The target was ferrous iron transport protein A from Acidobacteriota, possibly a single domain of the full protein. Its binding site was a loop bearing proline and phenylalanine, together with neighbouring strands and a helix rich in arginine. The binder was an antibody Fv. Nothing was tested in an assay, so all structures and effects on binding are a model's predictions.

Target sequence: MNLYQARSLSLLRISLISGGWGVRRNLNQLGLHVGDEISVVRKAPFGGPLVVDTRGHRVAIGRRLAEKIGVEVLP

Starting Fv: VH: QVQLKESGPGLVAPSQSLSITCTVSGFSLTDDDVSWIRQPPGKGLEWLGVIWDDDEKEYNSAFLSRLSISKDNSKSQVFLKMNSLQTDDTAIYYCVRGYDQDDVVWGAGTTVTVSS VL: DVLMTQTPLSLPVSLGDQASISCRSSQSLEDDVDLMVFEWYLQKPGQSPQLLIYKLSDRASGVPDRFSGSGSGTDFTLKINRVEAEDLGLYYCFQDFQGTPTFGGGTKLEIK

Predicted structure:
Amino acid sequence: MNLYQARSLSLLRISLISGGWGVRRNLNQLGLHVGDEISVVRKAPFGGPLVVDTRGHRVAIGRRLAEKIGVEVLP
Amino acid sequence: QVQLKESGPGLVAPSQSLSITCTVSGFSLTDDDVSWIRQPPGKGLEWLGVIWDDDEKEYNSAFLSRLSISKDNSKSQVFLKMNSLQTDDTAIYYCVRGYDQDDVVWGAGTTVTVSS
Amino acid sequence: DVLMTQTPLSLPVSLGDQASISCRSSQSLEDDVDLMVFEWYLQKPGQSPQLLIYKLSDRASGVPDRFSGSGSGTDFTLKINRVEAEDLGLYYCFQDFQGTPTFGGGTKLEIK
């Protein structure tokens, strides 16, 4: 599933990235890499971004970028 | 392409219930969320709640006791129900689809007047 | 919930004037994530609201560069460099991060 489909407060691992150079650069600048464990803090309605926590740091991810991030739900 | 159209009762008596239907086209309710927003006369915009693609719902806490949002994915319809109407519930009611921050589409709105 | 307070409620201008609309939030929008959900909307007479500024300072598609947004903490400002007739209407600030999404009370930009 992609990151945008993930439920709020789920624990996730980034499993793949399906975009080109621009997507990888954006994720690298946000400090997000394949294998990282993240949790969804808030899914903002009304076109708002997805907010995730990675190691205690909050990151806002727009829908178009989040749809290119494959995730696995952690137990 | 993306369109939302509200259809409501127009005039409602105090203490009665409001029902509004939002009919959508150009996107699937199984993929996207829809919010309800109202605008009382001479006042600002007020977010009422959202129904998510997976049928999860979130409501403005001020309305939690009397507001219900539901949908029929096969009919491309979202429903707003609000109980115990009072005159200060008079407003234009909008349904809104937000794909991303720069891609938000509003319905034209439907005016609801609560009067005896 | 975050209360958004706009001033002034009514802003009469002459065409060509600079205009400045203030929005104050009841809670601080302190980090970059909070500021990413701060927006301005314009509602022209008889129309639904339309996005003007998102992510605090980014202009929506088709919005002229005479519009600029800025701010931090609790204080935010929309500036219009030279007001044109098409700019008249109701302006709303908006936040979508702190609990319930909330709008400001609105500022009516109108001709003197």

Numbering is sequential along each chain, not by an antibody scheme. Binder residues are marked VH or VL, and unmarked residues belong to the target.

In the starting model, Pro45 and Phe46 lay among hydrophobic side chains from both VH and VL, while aspartates in the CDR loops paired with Arg7, Arg58, Arg63 and Arg64. Each variant was made from, and compared with, the best design so far, called the incumbent.

## Variant 1: VH Asp33Trp

Mutating VH aspartate 33 to tryptophan, in CDR-H1, left predicted binding essentially unchanged, and the starting design remained the incumbent. The aspartate had only grazed Tyr4, Pro45 and Phe46. The tryptophan rested against Ala44 and Pro49, but the Fv also docked differently, so this packing was not simply added to the old interface.

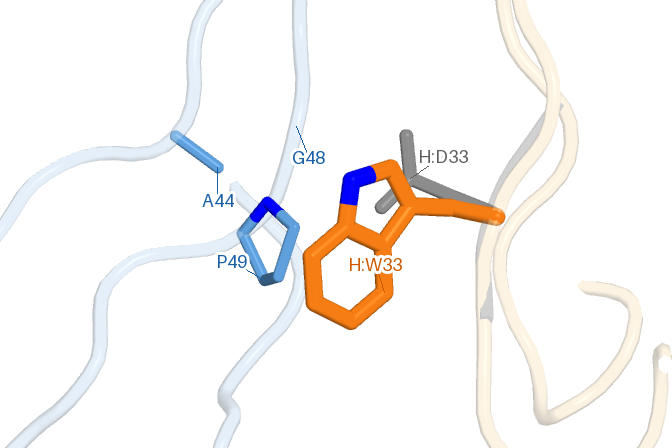
VH aspartate 33 (gray) to tryptophan (orange), with target Ala44, Gly48 and Pro49 (blue) and the old binder overlaid on the new pose. Dashes in these pictures mark polar contacts in a single prediction; a bond that most other predictions lack is treated as absent in the text.

## Variant 2: VH Asp100His

VH aspartate 100 to histidine, in CDR-H3, greatly reduced predicted binding and was dropped. The aspartate had lain against Arg63 and held Arg64 through both a salt bridge and a hydrogen bond to its backbone. The model could not place the mutant reliably, plausibly because a bulkier, largely neutral ring could not reproduce that pairing.

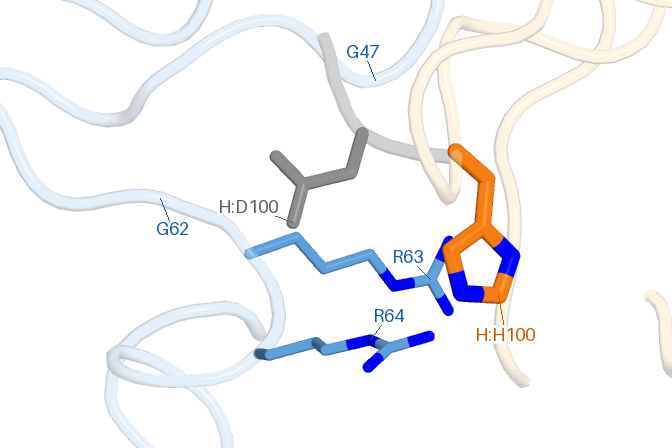
VH aspartate 100 to histidine, with target Gly47, Gly62, Arg63 and Arg64.

## Variant 3: VL Phe97Trp

Changing VL phenylalanine 97 to tryptophan, in CDR-L3, had a neutral predicted effect and was not adopted. Both residues hydrogen-bonded to Arg42 through their own backbone. The larger ring also reached Val51 and Arg58, but that extra contact brought no evident gain.

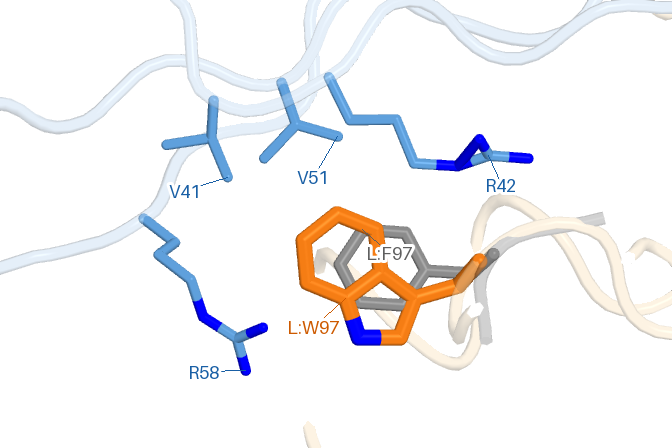
VL phenylalanine 97 to tryptophan, with target Val41, Arg42, Val51 and Arg58.

## Variant 4: VH Gly98Leu

The modelled interaction became much weaker with VH glycine 98 to leucine, in CDR-H3, so glycine stayed. It had made only glancing contact with Phe46 and Gly47, and the mutant gave no dependable pose. A leucine may have crowded the target loop or prevented a backbone shape that glycine allows.

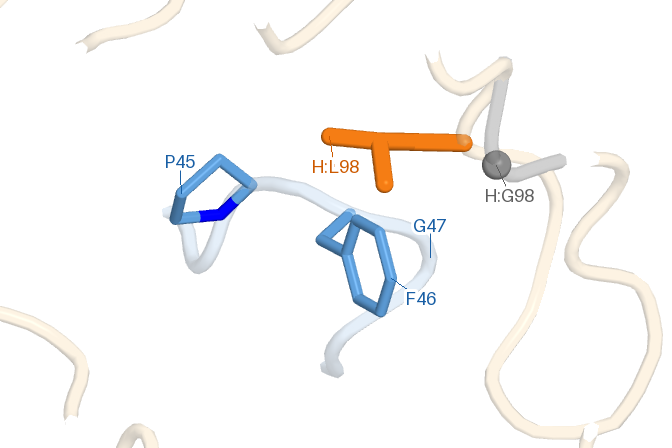
VH glycine 98 to leucine, overlaid on the earlier pose beside target Pro45, Phe46 and Gly47.

## Variant 5: VL Pro101Lys

VL proline 101 to lysine, in CDR-L3, made the Fv far less likely to bind, by the model, and was rejected. The proline had packed against Pro45, whereas the mutant's placement was uncertain. Lysine probably disturbed a compact nonpolar contact while bringing positive charge to an already basic surface.

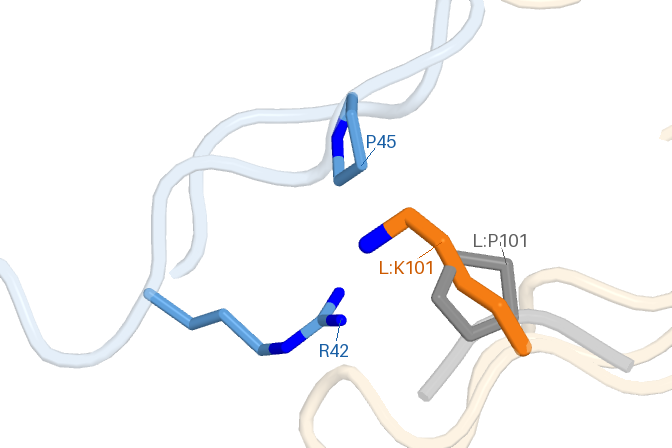
VL proline 101 to lysine, overlaid on the earlier pose beside target Arg42 and Pro45.

## Variant 6: VH Asp53Glu

Predicted binding was about the same after VH aspartate 53 to glutamate, in CDR-H2, and the incumbent stood. The longer acid turned a marginal contact with Lys43 into a salt bridge, but VH Trp47 lost its packing against Pro45. The gain and the loss may have offset each other.

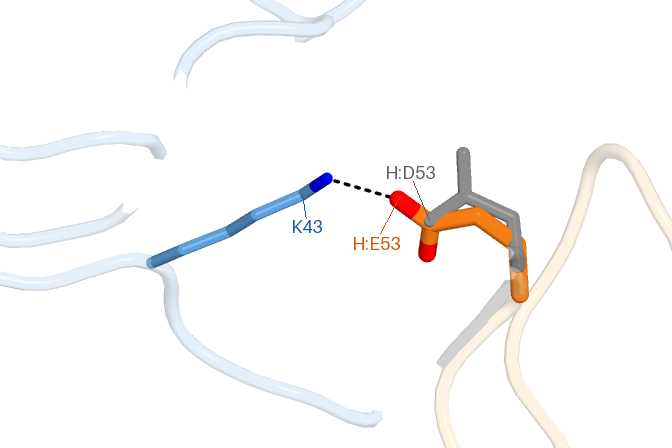
VH aspartate 53 to glutamate, with target Lys43.

## Variant 7: VL Phe97Met

VL phenylalanine 97 to methionine had a strongly negative predicted effect and was discarded. No trustworthy pose emerged. The original hydrogen bond to Arg42 did not explain this, since methionine has the same backbone atoms. Given that tryptophan was tolerated, an aromatic ring may have helped to shape CDR-L3.

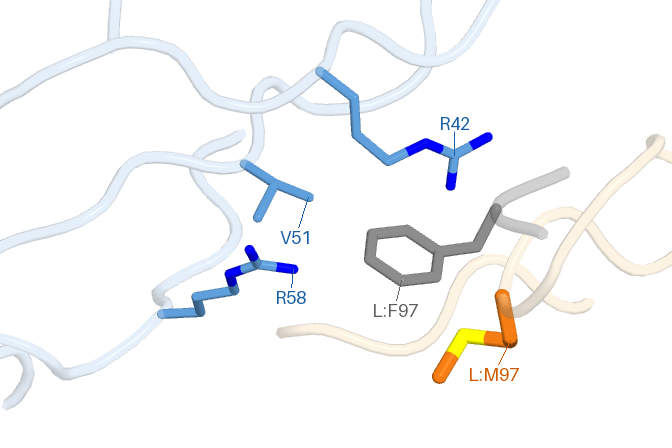
VL phenylalanine 97 to methionine, with target Arg42, Val51 and Arg58.

## Variant 8: VL Val37Thr

With VL valine 37 to threonine, in CDR-L1, predicted binding fell sharply, so valine was retained. It had sat against Pro49, and the mutant could not be docked with confidence. Threonine has nearly the same shape but swaps a methyl for a hydroxyl, which suggested that this spot needed to stay nonpolar.

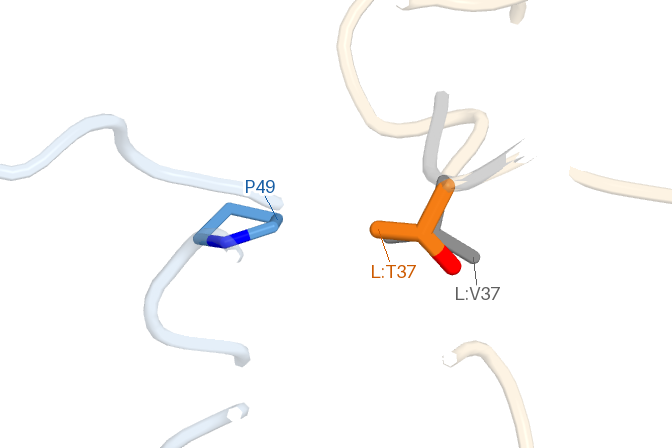
VL valine 37 to threonine, overlaid on the earlier pose beside target Pro49.

## Variant 9: VH Asp32Lys

VH aspartate 32 to lysine, in CDR-H1, weakened the modelled interaction and was not kept. A salt bridge with Arg63 gave way to a positive charge close to that same arginine. Replacing attraction with repulsion was the likely cause.

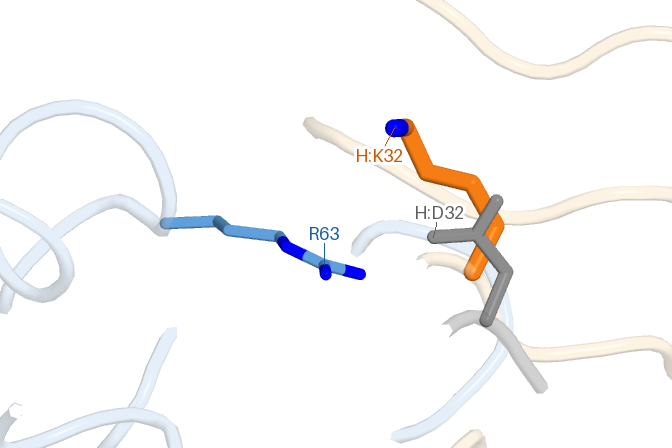
VH aspartate 32 to lysine, with target Arg63.

## Variant 10: VH Asp54Asn

The predicted effect of VH aspartate 54 to asparagine, in CDR-H2, was negative, leaving the incumbent in place. The salt bridge with Arg7 became a hydrogen bond from the asparagine's backbone. Elsewhere, VH Ser35 gained contact with Phe46, VH Glu56 with Arg7 and VL Asp96 with Ala44, while VH Trp106 lost Phe46. The missing charge probably mattered, though the repacking may have contributed.

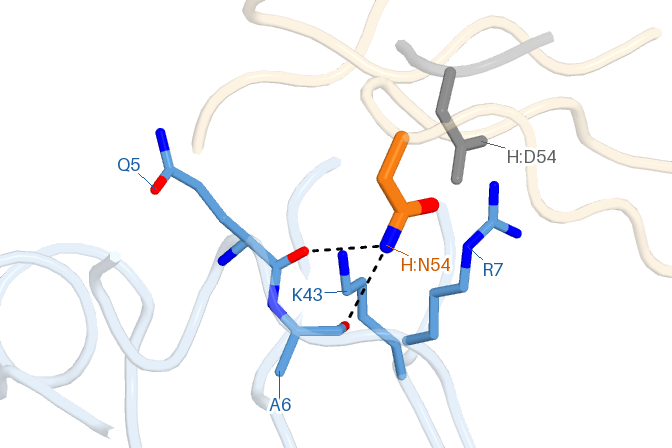
VH aspartate 54 to asparagine, with target Gln5, Ala6, Arg7 and Lys43.

## Variant 11: VL Phe97Asp

By the model, VL phenylalanine 97 to aspartate made binding much less likely, and it was set aside. The complex was too uncertain to show whether the backbone bond to Arg42 survived. Nearby arginines were evidently not enough to favor an acid, and the result again fitted a need for an aromatic ring.

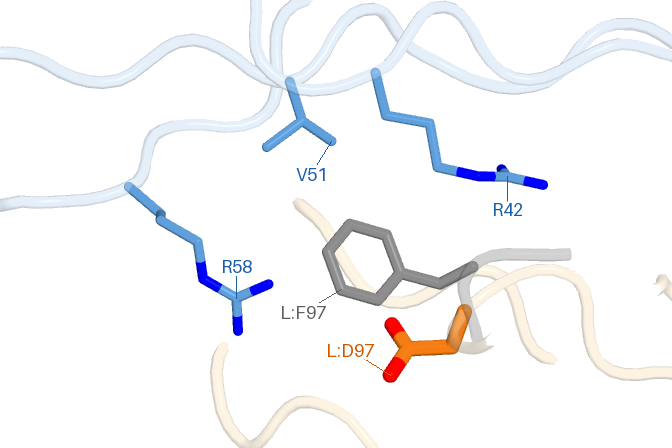
VL phenylalanine 97 to aspartate, overlaid on the earlier pose beside target Arg42, Val51 and Arg58.

## Variant 12: VL Pro101Ala

VL proline 101 to alanine reduced predicted binding, so proline remained. Where the ring had met Pro45, alanine made no consistent target contact. New packing of VH Ser35 and VH Trp47 against Phe46, and of VL Asp96 against Pro45, did not compensate. The loss was milder than with lysine, but both results suggested that proline's shape or rigidity mattered.

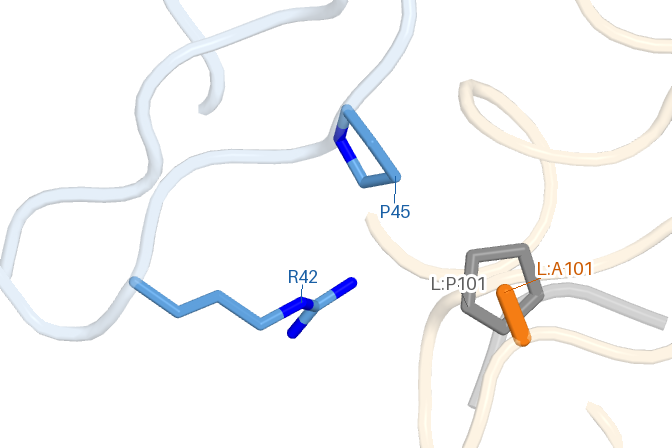
VL proline 101 to alanine, with target Arg42 and Pro45.

## Variant 13: VH Asp100Asn

Mutating VH aspartate 100 to asparagine made the modelled interaction far weaker, and the variant was dropped. It yielded no reliable pose. Asparagine is about the size of aspartate and can still hydrogen-bond, but cannot form the salt bridge with Arg64. Taken with the histidine result, this pointed to a need for negative charge.

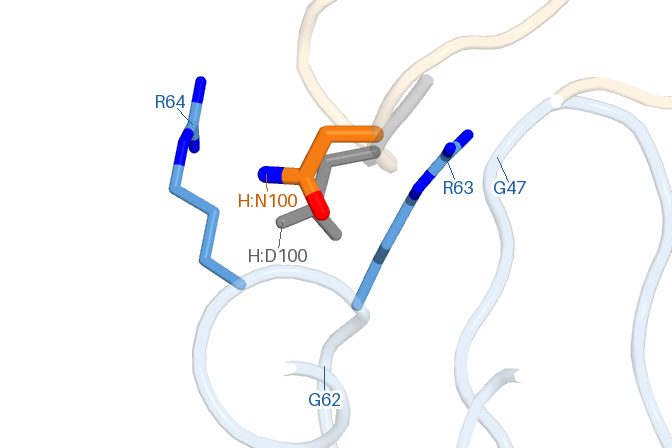
VH aspartate 100 to asparagine, with target Gly47, Gly62, Arg63 and Arg64.

## Variant 14: VL Phe94Gln

VL phenylalanine 94 to glutamine, in CDR-L3, caused a large drop in predicted binding and was rejected. The ring had formed part of the hydrophobic pocket around Phe46, and without it the model found no convincing arrangement. A flexible polar amide was presumably a poor lining for that pocket.

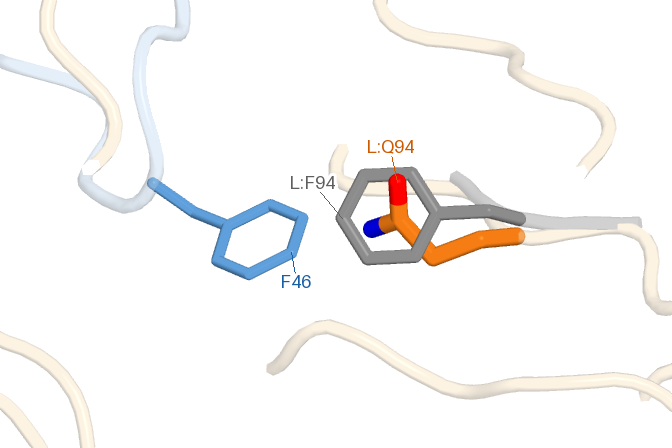
VL phenylalanine 94 to glutamine, overlaid on the earlier pose beside target Phe46.

## Variant 15: VL Asp96Asn

VL aspartate 96 to asparagine, in CDR-L3, improved predicted binding, and this variant became the incumbent. The residue kept its backbone hydrogen bond to Arg42, and its side chain added bonds to Arg42 and to the backbone of Pro45. Unlike a charged carboxylate, an amide can donate a hydrogen bond, which probably suited the carbonyl of Pro45.

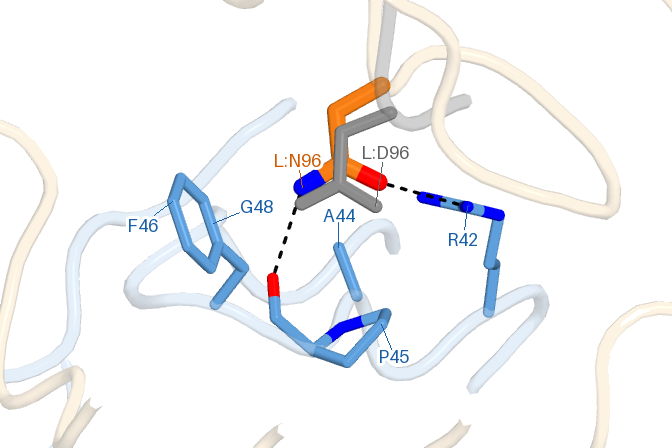
VL aspartate 96 to asparagine, with target Arg42, Ala44, Pro45, Phe46 and Gly48.

## Variant 16: VH Asp33Glu

VH aspartate 33 to glutamate, made alongside VL Asn96, strengthened the modelled interaction and was carried forward. In the incumbent, the aspartate had come to hydrogen-bond with the backbone of Phe46. Glutamate kept that bond, added one to the backbone of Gly47 and packed against Pro45. Its extra methylene apparently gave it the reach to engage the loop's backbone, which tryptophan's bulk had not achieved.

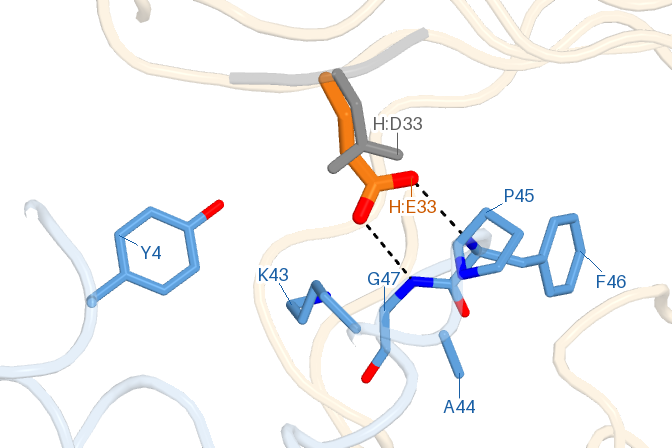
VH aspartate 33 to glutamate, with target Tyr4 and Lys43 through Gly47.

## The resulting design

The best design overall combined VL aspartate 96 to asparagine with VH aspartate 33 to glutamate. Its predicted binding was much improved over the start, although the interface was modelled with only moderate confidence. Some contacts had shifted: VL Asn96 kept its bond to Pro45 but not those to Arg42, and VH Asp53 replaced VH Asp54 as the partner of Arg7.

Final Fv: VH: QVQLKESGPGLVAPSQSLSITCTVSGFSLTDDEVSWIRQPPGKGLEWLGVIWDDDEKEYNSAFLSRLSISKDNSKSQVFLKMNSLQTDDTAIYYCVRGYDQDDVVWGAGTTVTVSS VL: DVLMTQTPLSLPVSLGDQASISCRSSQSLEDDVDLMVFEWYLQKPGQSPQLLIYKLSDRASGVPDRFSGSGSGTDFTLKINRVEAEDLGLYYCFQNFQGTPTFGGGTKLEIK

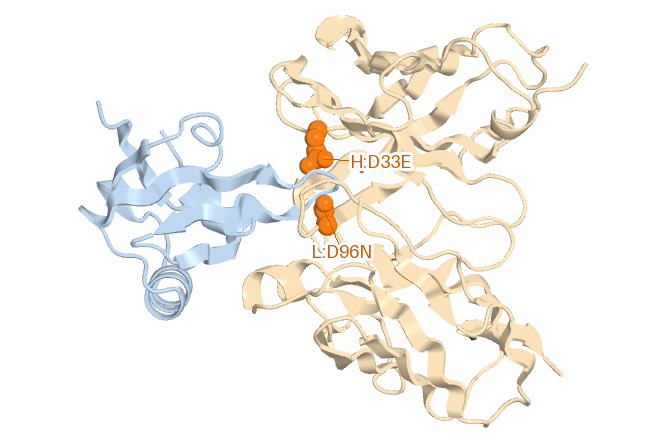
The whole final complex, with the target pale blue, the binder pale orange, and the side chains of VH Glu33 and VL Asn96 as orange spheres.

## What the target wanted from a binder

The predictions favored a hydrophobic cradle for the target loop. Phe46 was enclosed by VH Ile37, VH Val96, VH Val104, VH Trp106, VL Phe94 and VL Phe103, and Pro45 by VH Trp47, VH Val50, VH Trp52 and VL Pro101, while VL Val37 covered Pro49. The gains came with hydrogen bonds to the loop's backbone, from an amide at VL 96 and a longer acid at VH 33.

Around that core, the model favored acids facing arginines, above all at VH 100 and also at VH 32 and VH 54. It preferred an aromatic ring at VL 97, glycine at VH 98 and proline at VL 101. The changes to avoid, on these predictions, were neutralizing or reversing those acids, putting polar groups in place of the nonpolar contacts, and adding bulk at VH 98.